# Worked Problems on a Binder for a NusG-like Domain

The target is the NusG-like N-terminal domain-containing protein from Paludibaculum, and the binder is a 63-residue minibinder.

Target sequence: MQQYPWHAIRTKPHQEQIVAEGLRAKGYEDFFPSYRSRRKWTDRIKFVDLPLFDGYVFVRFDPLKWVPIKSTPGVLQIVWGHISEAEIEGVRRLAAGNLTASPCPYLREGMTVRVRSGPLKGVSGVLDKVKNRYVLVLSVHLLQRSVQVEVDAESVEALT

Starting binder sequence: QLPGVLSIERFEDENGNLVFEVTVRKDAPVLEVVDAVFERLEAALEEEGEKRPLHLRIRFRDQ

Predicted complex (target, then binder):
């Protein structure tokens, strides 16, 4: 049936979760992905959850009825433009899979691949090499922001 | 002393992981807060003999 398109909402610094909660309280479908940053000191492993897209919350809404979005406390701006379902779904699966994901420099072009096995099976992105490891890069092109996850070269296949 | 920290809640998640949920002011310097909280909690956990990995969850609130 009708689903409204995804939009990006720019928030006040560090208010992504507050904005997401406020939008959810108004009945909107929101998406605020995080990643688990691992820190190691000599005597203990430590984890902290950080936003994958710092300063942004994603939300489905009727673009003709934007005022309740803009009036939500913590919202600075609606970033108008196209965000595909595939972009959001790829990030959702990356964030949900207990994978070592993190923000990375925006990557627009490169070898497009599809994951053929594992928790990201079916997700498409750009394959890149960082130091001696391969990473799958997913982007939200409207925001010029990317996220990455380490992959085995054998788990992906070229699309072009 | 933990600048910008409003509260800290300790619990175990469904997998037995040791989790601290830290509520901070929305204008707090996040990386400095994270480092300070880790340092403070490490000292306390070492004193009580707790060895599990430490999971930190940050929430931002108005005061």
């Amino acid at each position: 049936m009708q689903q409204y398109p995804w939009h990006a909402i720019r928030t006040k610094p560090h208010q992504e979760q507050i904005v997401a909660e406020g939008l959810r309280a108004k009945g909107y479908e929101d998406f605020f992905p995080s990643y688990r940053s691992r820190r190691k000191w000599t005597d203990r492993i430590k984890f902290v959850d950080l936003p994958l897209f710092d300063g942004y919350v994603f939300v489905r809404f009727d673009p003709l009825k934007w005022v309740p979005i803009k009036s939500t406390p913590g919202v600075l701006q609606i970033v108008w433009g196209h965000i595909s379902e595939a972009e959001i779904e790829g990030v959702r699966r990356l964030a949900a899979g207990n994978l070592t994901a993190s923000p990375c420099p925006y990557l627009r072009e490169g070898m497009t691949v599809r994951v053929r096995s594992g928790p990201l099976k079916g997700v498409s992105g750009v394959l890149d090499k960082v130091k001696n490891r391969y990473v799958l890069v997913l982007s939200v092109h409207l925001l010029q922001r990317s996220v990455q996850v380490e992959v085995d070269a054998e788990s992906v296949e070229a699309l072009t | 002393q933990l600048p910008g920290v409003l509260s800290i809640e300790r619990f175990e998640d469904e997998n037995g992981n040791l989790v601290f949920e830290v509520t901070v002011r929305k204008d707090a310097p996040v990386l400095e807060v994270v480092d300070a909280v880790f340092e403070r909690l490490e000292a306390a956990l070492e004193e009580e003999g707790e060895k599990r990995p430490l999971h930190l969850r940050i929430r931002f609130r108005d005061q």

The target's site centres on a strand, K46 to D49, with R36 on a neighbouring stretch. Loop residues R39, R44 and I45 lie beside it, and P13, H14, Q15, I18 and E21 form a further patch. It is rich in positive charge, with V48 and I45 offering greasy surface.

The starting binder meets this site with three elements. Helix 1 brings V30, V34, D35, F38, E42 and L45. The loop at E50, R52 and P53 reaches R44 and I45. Strand 3 pairs its backbone with the target's strand through L54 and L56, while R59 forms a salt bridge with E21.

Structures and outcomes alike are computed: each design is modelled, then judged at its modelled interface, and nothing here is measured. Whether any of these designs really binds is unknown. Each step is compared with the incumbent, the best design so far.

## L54W

Problem: L54 sits on strand 3. Does L54W help or hurt?

Solution: Hurts, by prediction; the incumbent stays. L54 pairs backbone to backbone with the target's I45 and F47. With W54, the model gives no trustworthy placement for this residue. A likely reason is size: tryptophan is much bulkier than leucine and may not fit beside the paired strands.

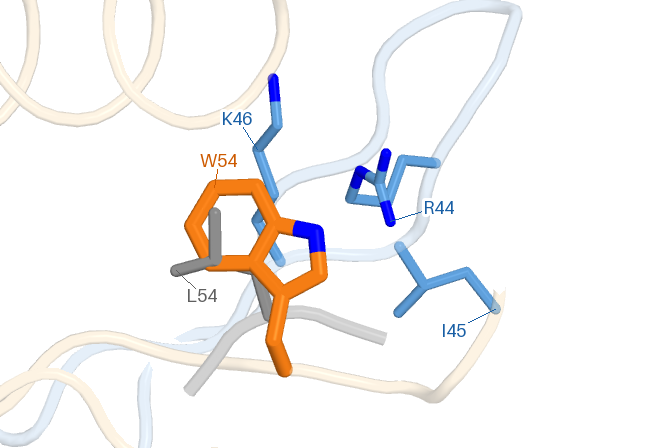
Close-up of L54W laid onto the earlier design's pose, with the old side chain gray, the new one orange and the target's R44, I45 and K46 blue. Throughout, dashed lines are the polar contacts of just the one model drawn; the text follows the consensus of the predictions, so the two can differ.

## E42T and L54W

Problem: I would like to ask, if you don't mind, whether E42T on helix 1, joined with L54W, is bad news for the binding of the binder.

Solution: Yes, the prediction is bad news, and the incumbent stays. E42 forms salt bridges with the target's R44 and K46, though it also lies near the like-charged D43. Threonine has no charge with which to replace those bridges. Neither new residue is placed reliably, and W54 already counts against the pair, so the share due to T42 is unclear.

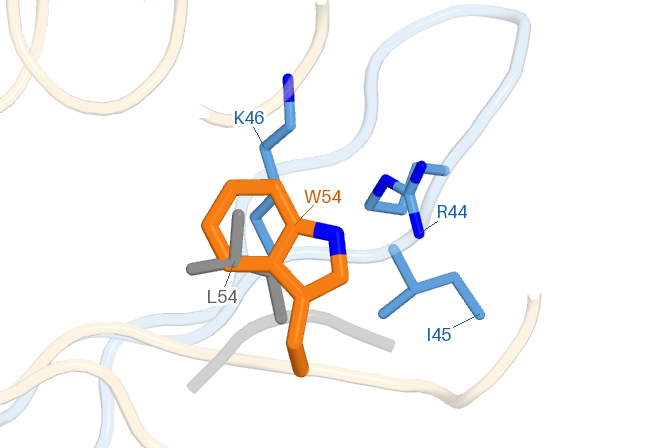
Close-up of L54W in the double variant, laid onto the earlier design's pose, with the target's R44, I45 and K46.

## E42P, L45K and R59K

Problem: State whether E42P and L45K on helix 1, together with R59K on strand 3, are favourable or unfavourable for binding.

Solution: Unfavourable, according to the prediction; the incumbent stays. E42 bridges R44 and K46, L45 rests against R44, and R59 bridges E21. None of the replacements has a dependable modelled position. P42 removes a negative charge and K45 adds a positive one close to the target's R44, which plausibly hurts. R59K keeps its charge, and its own effect cannot be separated.

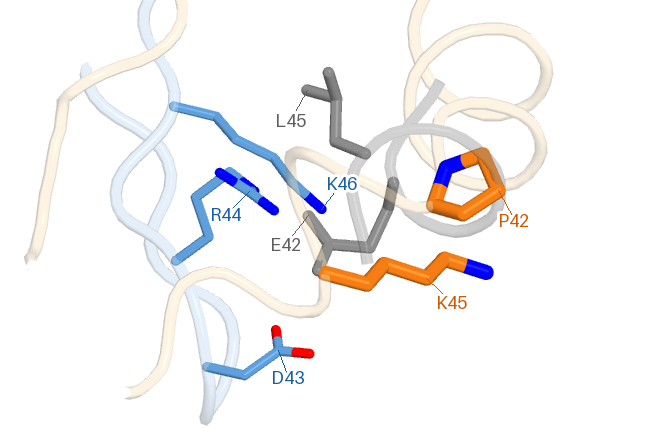
Close-up of E42P and L45K laid onto the earlier design's pose, with the target's D43, R44 and K46.

## K26T and L54I

Problem: I am working through a panel of designs and would really appreciate your view: do K26T, in the loop before helix 1, and L54I, on strand 3, make the binder stick better to the target?

Solution: Yes, predicted binding improves, and this design becomes the incumbent. T26 still touches the target's Q15, as K26 did. I54 keeps the backbone pairing with I45 and F47, and its side chain now lies against R44 and K46. Isoleucine's branched, greasy shape may suit this strand position, but the two substitutions arrive together and neither earns sole credit.

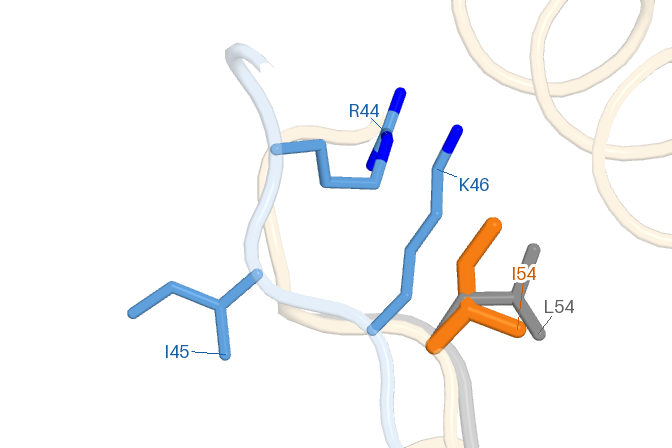
Close-up of L54I with the target's R44, I45 and K46.

## L45W, E50W and D62S

Problem: Pick the right word for the predicted binding of the variant with L45W on helix 1, E50W in the following loop and D62S near the chain's end: stronger or weaker?

Solution: Weaker, and by a large margin; the incumbent stays. L45 touches R44, E50 bonds to R44 through its own backbone, and D62 only grazes Q15 and I18. All three replacements lack a reliable placement. Two large tryptophans around R44 may crowd the site, but the result belongs to the whole set.

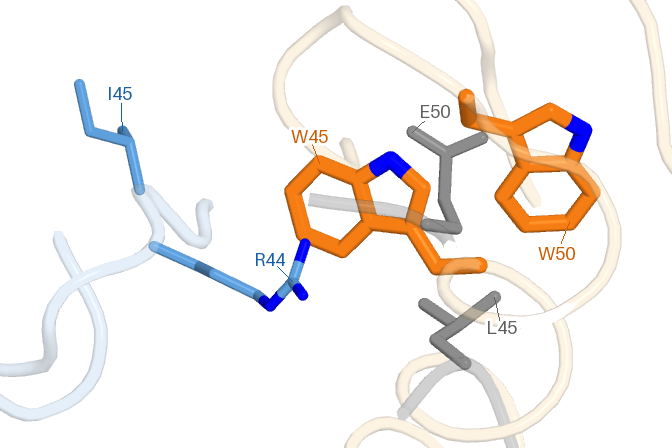
Close-up of L45W and E50W with the target's R44 and I45.

## E42R and L56I

Problem: Do E42R on helix 1 and L56I on strand 3 help or hurt?

Solution: They hurt badly in the prediction, and the incumbent stays. E42 bridges R44 and K46; L56 pairs its backbone with F47 and D49 and rests its side chain on V48. Neither new residue is confidently placed. R42 sets a positive charge before two positive target residues, so repulsion is a reasonable inference. The part played by I56 remains unknown.

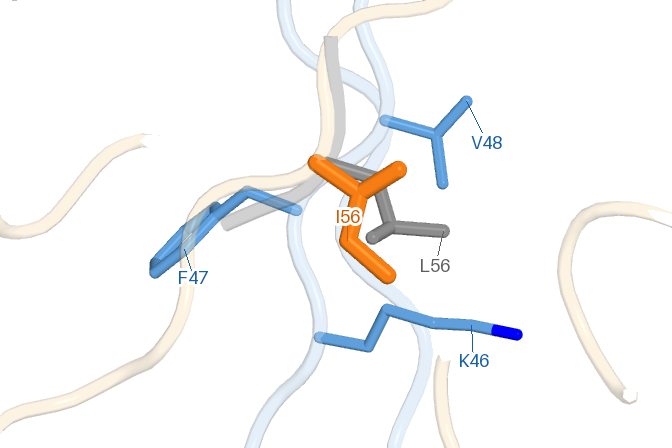
Close-up of L56I with the target's K46, F47 and V48.

## A43R

Problem: I would like to ask, if you don't mind, whether A43R on helix 1 is bad news for the binding of the binder.

Solution: No, neither good nor bad: predicted binding is about the same, and the incumbent stays. A43 makes no lasting contact with the target, and R43 makes none either. Even a long, charged side chain probably matters little when it stays clear of the interface.

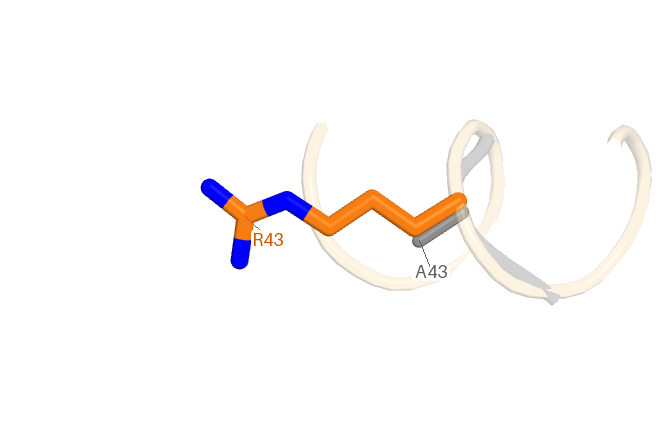
Close-up of A43R, with no target residue close enough to be drawn.

## E42D

Problem: State whether E42D, a shortening of an acidic side chain on helix 1, is favourable or unfavourable for binding.

Solution: Favourable in the prediction, and the variant becomes the incumbent. D42 keeps both salt bridges, to the target's R44 and K46, and now also lies against K46 rather than R44. Elsewhere, E46 gains a salt bridge with R44, while V34 and F38 settle on V48. As the only substitution, E42D gets the credit; the shorter acid perhaps lets the helix sit better while preserving the charge.

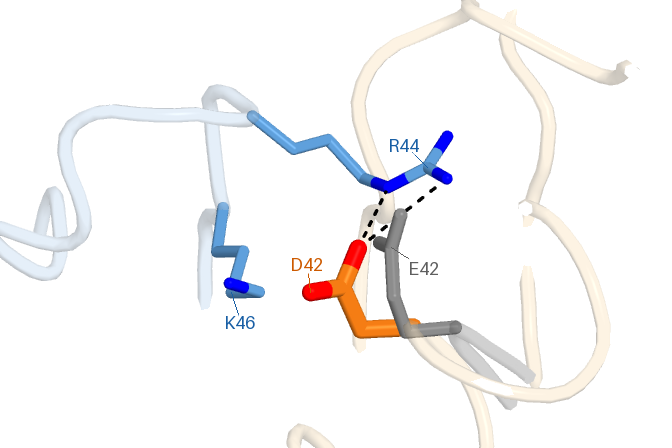
Close-up of E42D with the target's R44 and K46.

## I54W and I58E

Problem: I am working through a panel of designs and would really appreciate your view: do I54W and I58E, both on strand 3, make the binder stick better to the target?

Solution: No, predicted binding becomes far worse, and the incumbent stays. I54 touches R44 and K46 and pairs with I45 and F47; I58 rests on V48. Both replacements lose a dependable placement. Tryptophan's bulk again looks unsuitable at 54, and E58 would put a charge against greasy V48, though the two effects are not separated.

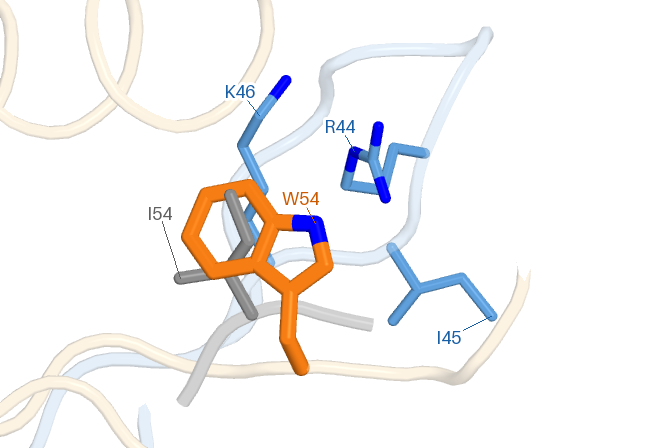
Close-up of I54W laid onto the earlier design's pose, with the target's R44, I45 and K46.

## L31P and E50D

Problem: Pick the right word for the predicted binding of the variant with L31P, early in helix 1, and E50D, in the loop after it: stronger or weaker?

Solution: Stronger, so this design becomes the incumbent. Yet the contacts do not explain why. Position 31 has no lasting target contact before or after, and D50 keeps the backbone bond to R44 that E50 made. V34 even loses its contact with V48, and I54 its contact with K46. The gain belongs to the pair.

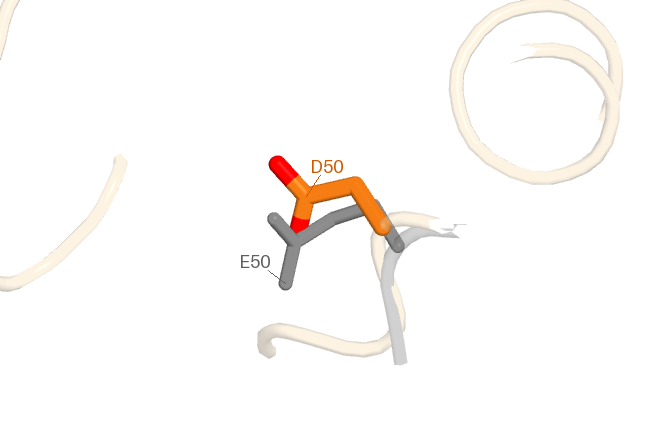
Close-up of E50D, with no target residue close enough to be drawn.

## F38L and I54D

Problem: Do F38L on helix 1 and I54D on strand 3 help or hurt?

Solution: They hurt, with a large predicted loss; the incumbent stays. F38 lies across the target's R39, K46 and V48, while I54 touches R44 and pairs with I45 and F47. Neither replacement is placed with confidence. L38 gives up an aromatic ring and D54 swaps a greasy side chain for a charged one; either could contribute.

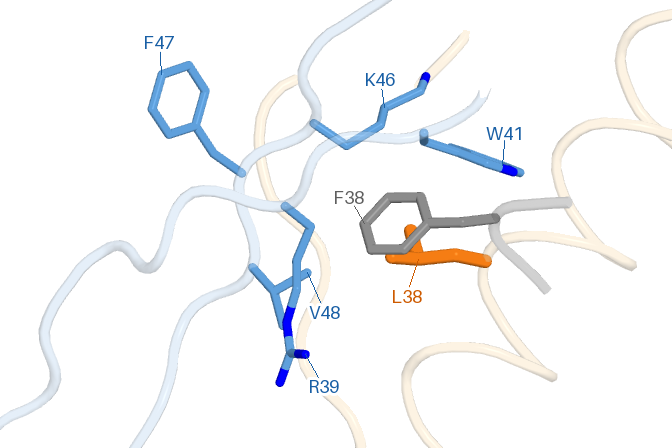
Close-up of F38L with the target's R39, W41, K46, F47 and V48.

## T26K and I54L

Problem: I would like to ask, if you don't mind, whether T26K and I54L, which restore the starting residues at both positions, are bad news for the binding of the binder.

Solution: Yes, the prediction is bad news, and the incumbent stays. T26 rests on Q15, whereas K26 merely grazes P13, H14 and Q15. L54 keeps the same contacts as I54, and H55 even gains a hydrogen bond to D49. The reversal supports T26 and I54 as a pair, without showing which matters more.

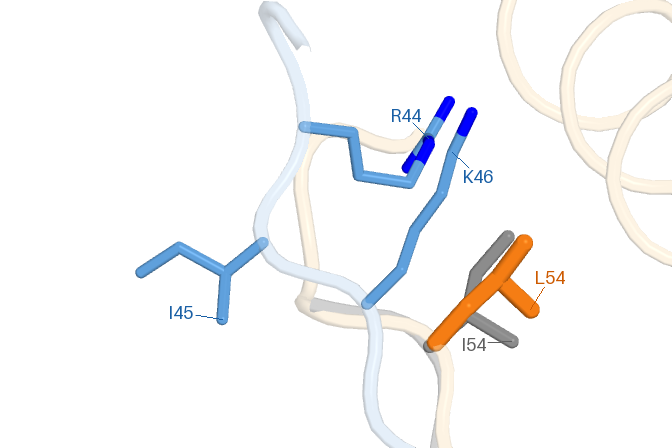
Close-up of I54L with the target's R44, I45 and K46.

## T26E, F38R and D42E

Problem: State whether T26E in the loop, with F38R and D42E on helix 1, is favourable or unfavourable for binding.

Solution: Unfavourable, and strongly so in the prediction; the incumbent stays. T26 touches Q15, F38 covers R39, K46 and V48, and D42 bridges R44 and K46. None of the new residues has a reliable position. R38 places positive charge near R39 and K46, a plausible source of repulsion, but the three effects stay entangled.

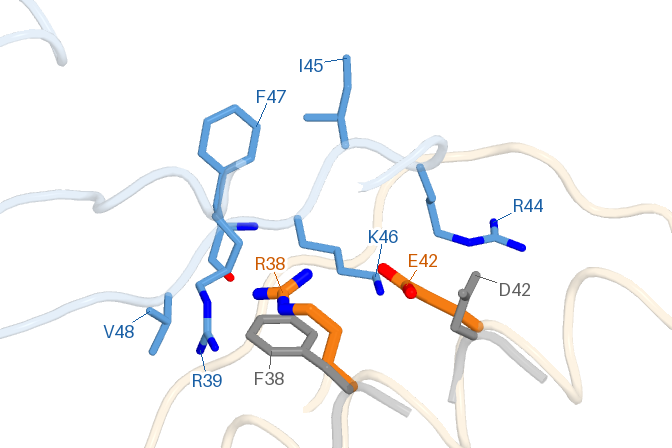
Close-up of F38R and D42E laid onto the earlier design's pose, with the target's R39, R44, I45, K46, F47 and V48.

## L45F, R52Q and F60L

Problem: I am working through a panel of designs and would really appreciate your view: do L45F on helix 1, R52Q in the loop and F60L on strand 3 make the binder stick better to the target?

Solution: No, predicted binding is far worse, and the incumbent stays. F45 only skims R44, Q52 keeps the backbone bond to R44, and L60 touches H14, Q15 and I18 where F60 touched H14. R57 gains a salt bridge with D49, but E46 loses its bridge to R44, and F38 and D42 lose contacts with V48 and K46. Weakened helix contacts may outweigh the gains.

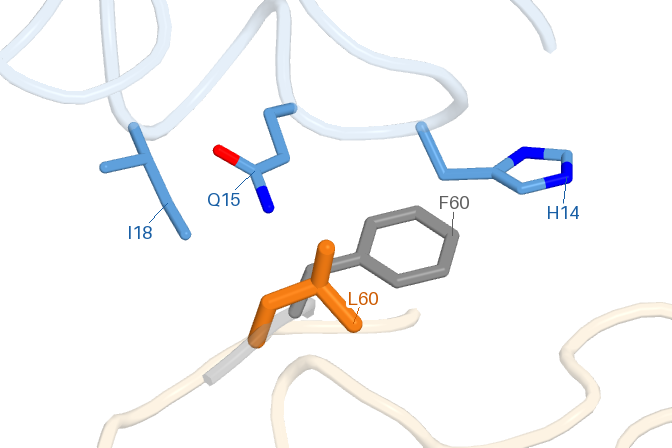
Close-up of F60L with the target's H14, Q15 and I18.

## H55E and F60T

Problem: Pick the right word for the predicted binding of the variant with H55E and F60T, both on strand 3: stronger or weaker?

Solution: Weaker; the incumbent stays. H55 touches R36 and F47. E55 bridges R36 and still touches F47, but lies near the like-charged D49. T60 swaps contact with H14's side for a side-chain bond to its backbone, and touches I18. R57 also gains a bridge to D49. Repulsion at D49 may offset these gains, though F60T could share the blame.

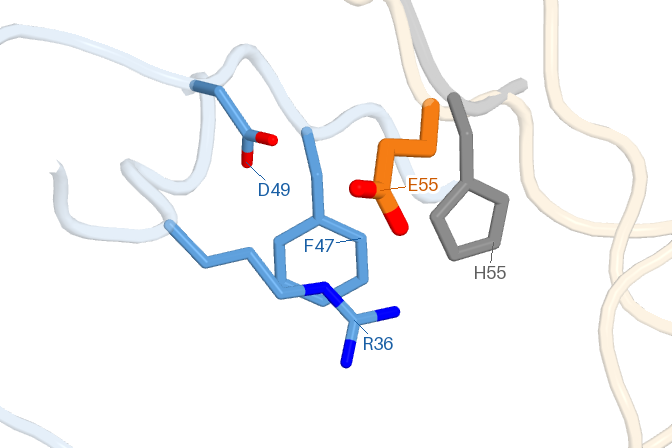
Close-up of H55E with the target's R36, F47 and D49.

## L6F, F11Q and T23A

Problem: Do L6F and F11Q on strand 1, with T23A on strand 2, help or hurt?

Solution: They help, by prediction, and the variant becomes the incumbent. None of the three positions has a lasting target contact before or after. Elsewhere, T26 gains a backbone bond to H14, and H55 gains a hydrogen bond to D49. Any benefit is presumably indirect, and the contacts do not show which substitution brings it.

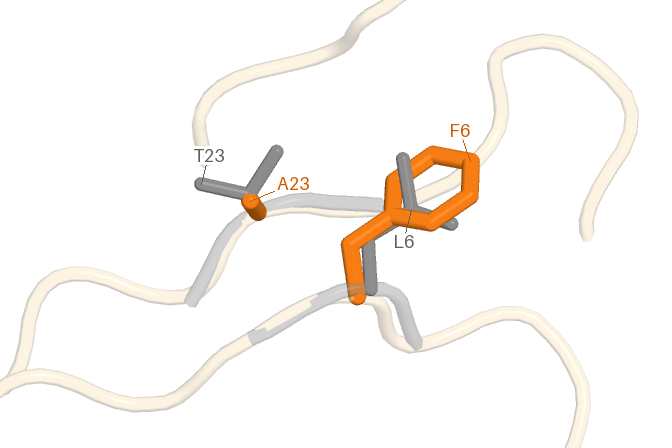
Close-up of L6F and T23A, with no target residue close enough to be drawn.

## The final design

The last incumbent is the best overall, predicted to be far better than the start, with a confidently modelled interface. It carries L6F, F11Q, T23A, K26T, L31P, E42D, E50D and L54I.

Final binder sequence: QLPGVFSIERQEDENGNLVFEVAVRTDAPVPEVVDAVFERLDAALEEEGDKRPIHLRIRFRDQ

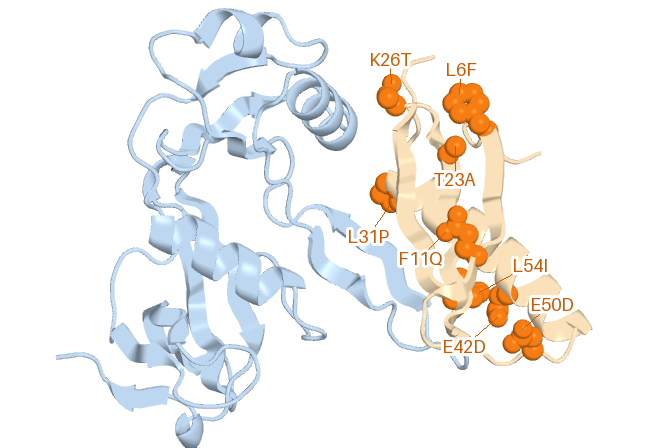
The whole final complex, with the target pale blue, the binder pale orange and the side chains that differ from the start shown as orange spheres.

## What this target wants from a binder

The predictions favor an acid at position 42, facing the target's R44 and K46. Aspartate beats glutamate when tested alone; threonine, proline and arginine appear only in losing combinations. D35 and E46 add bridges to R39 and R44.

Position 54 favors a compact, greasy residue that preserves strand pairing with I45 and F47. Tryptophan loses alone and in company, and aspartate loses alongside F38L. Isoleucine is preferred to leucine only as T26's partner.

Keeping phenylalanine at 38 and leucine at 45 is prudent, since every tested replacement falls in a losing set. The same caution covers L56 and I58, which meet V48, and F60, beside H14. At 55, histidine looks safer than glutamate, given nearby D49. The loop at 50 to 53 holds R44 through its backbone, so keeping that backbone in place matters more clearly than any one side chain there.

Above all, avoid adding positive charge near R39, R44 and K46, or bulk at 54. Positions away from the target can still matter: A43R is neutral, yet the L6F, F11Q and T23A set helps for reasons the contacts leave open.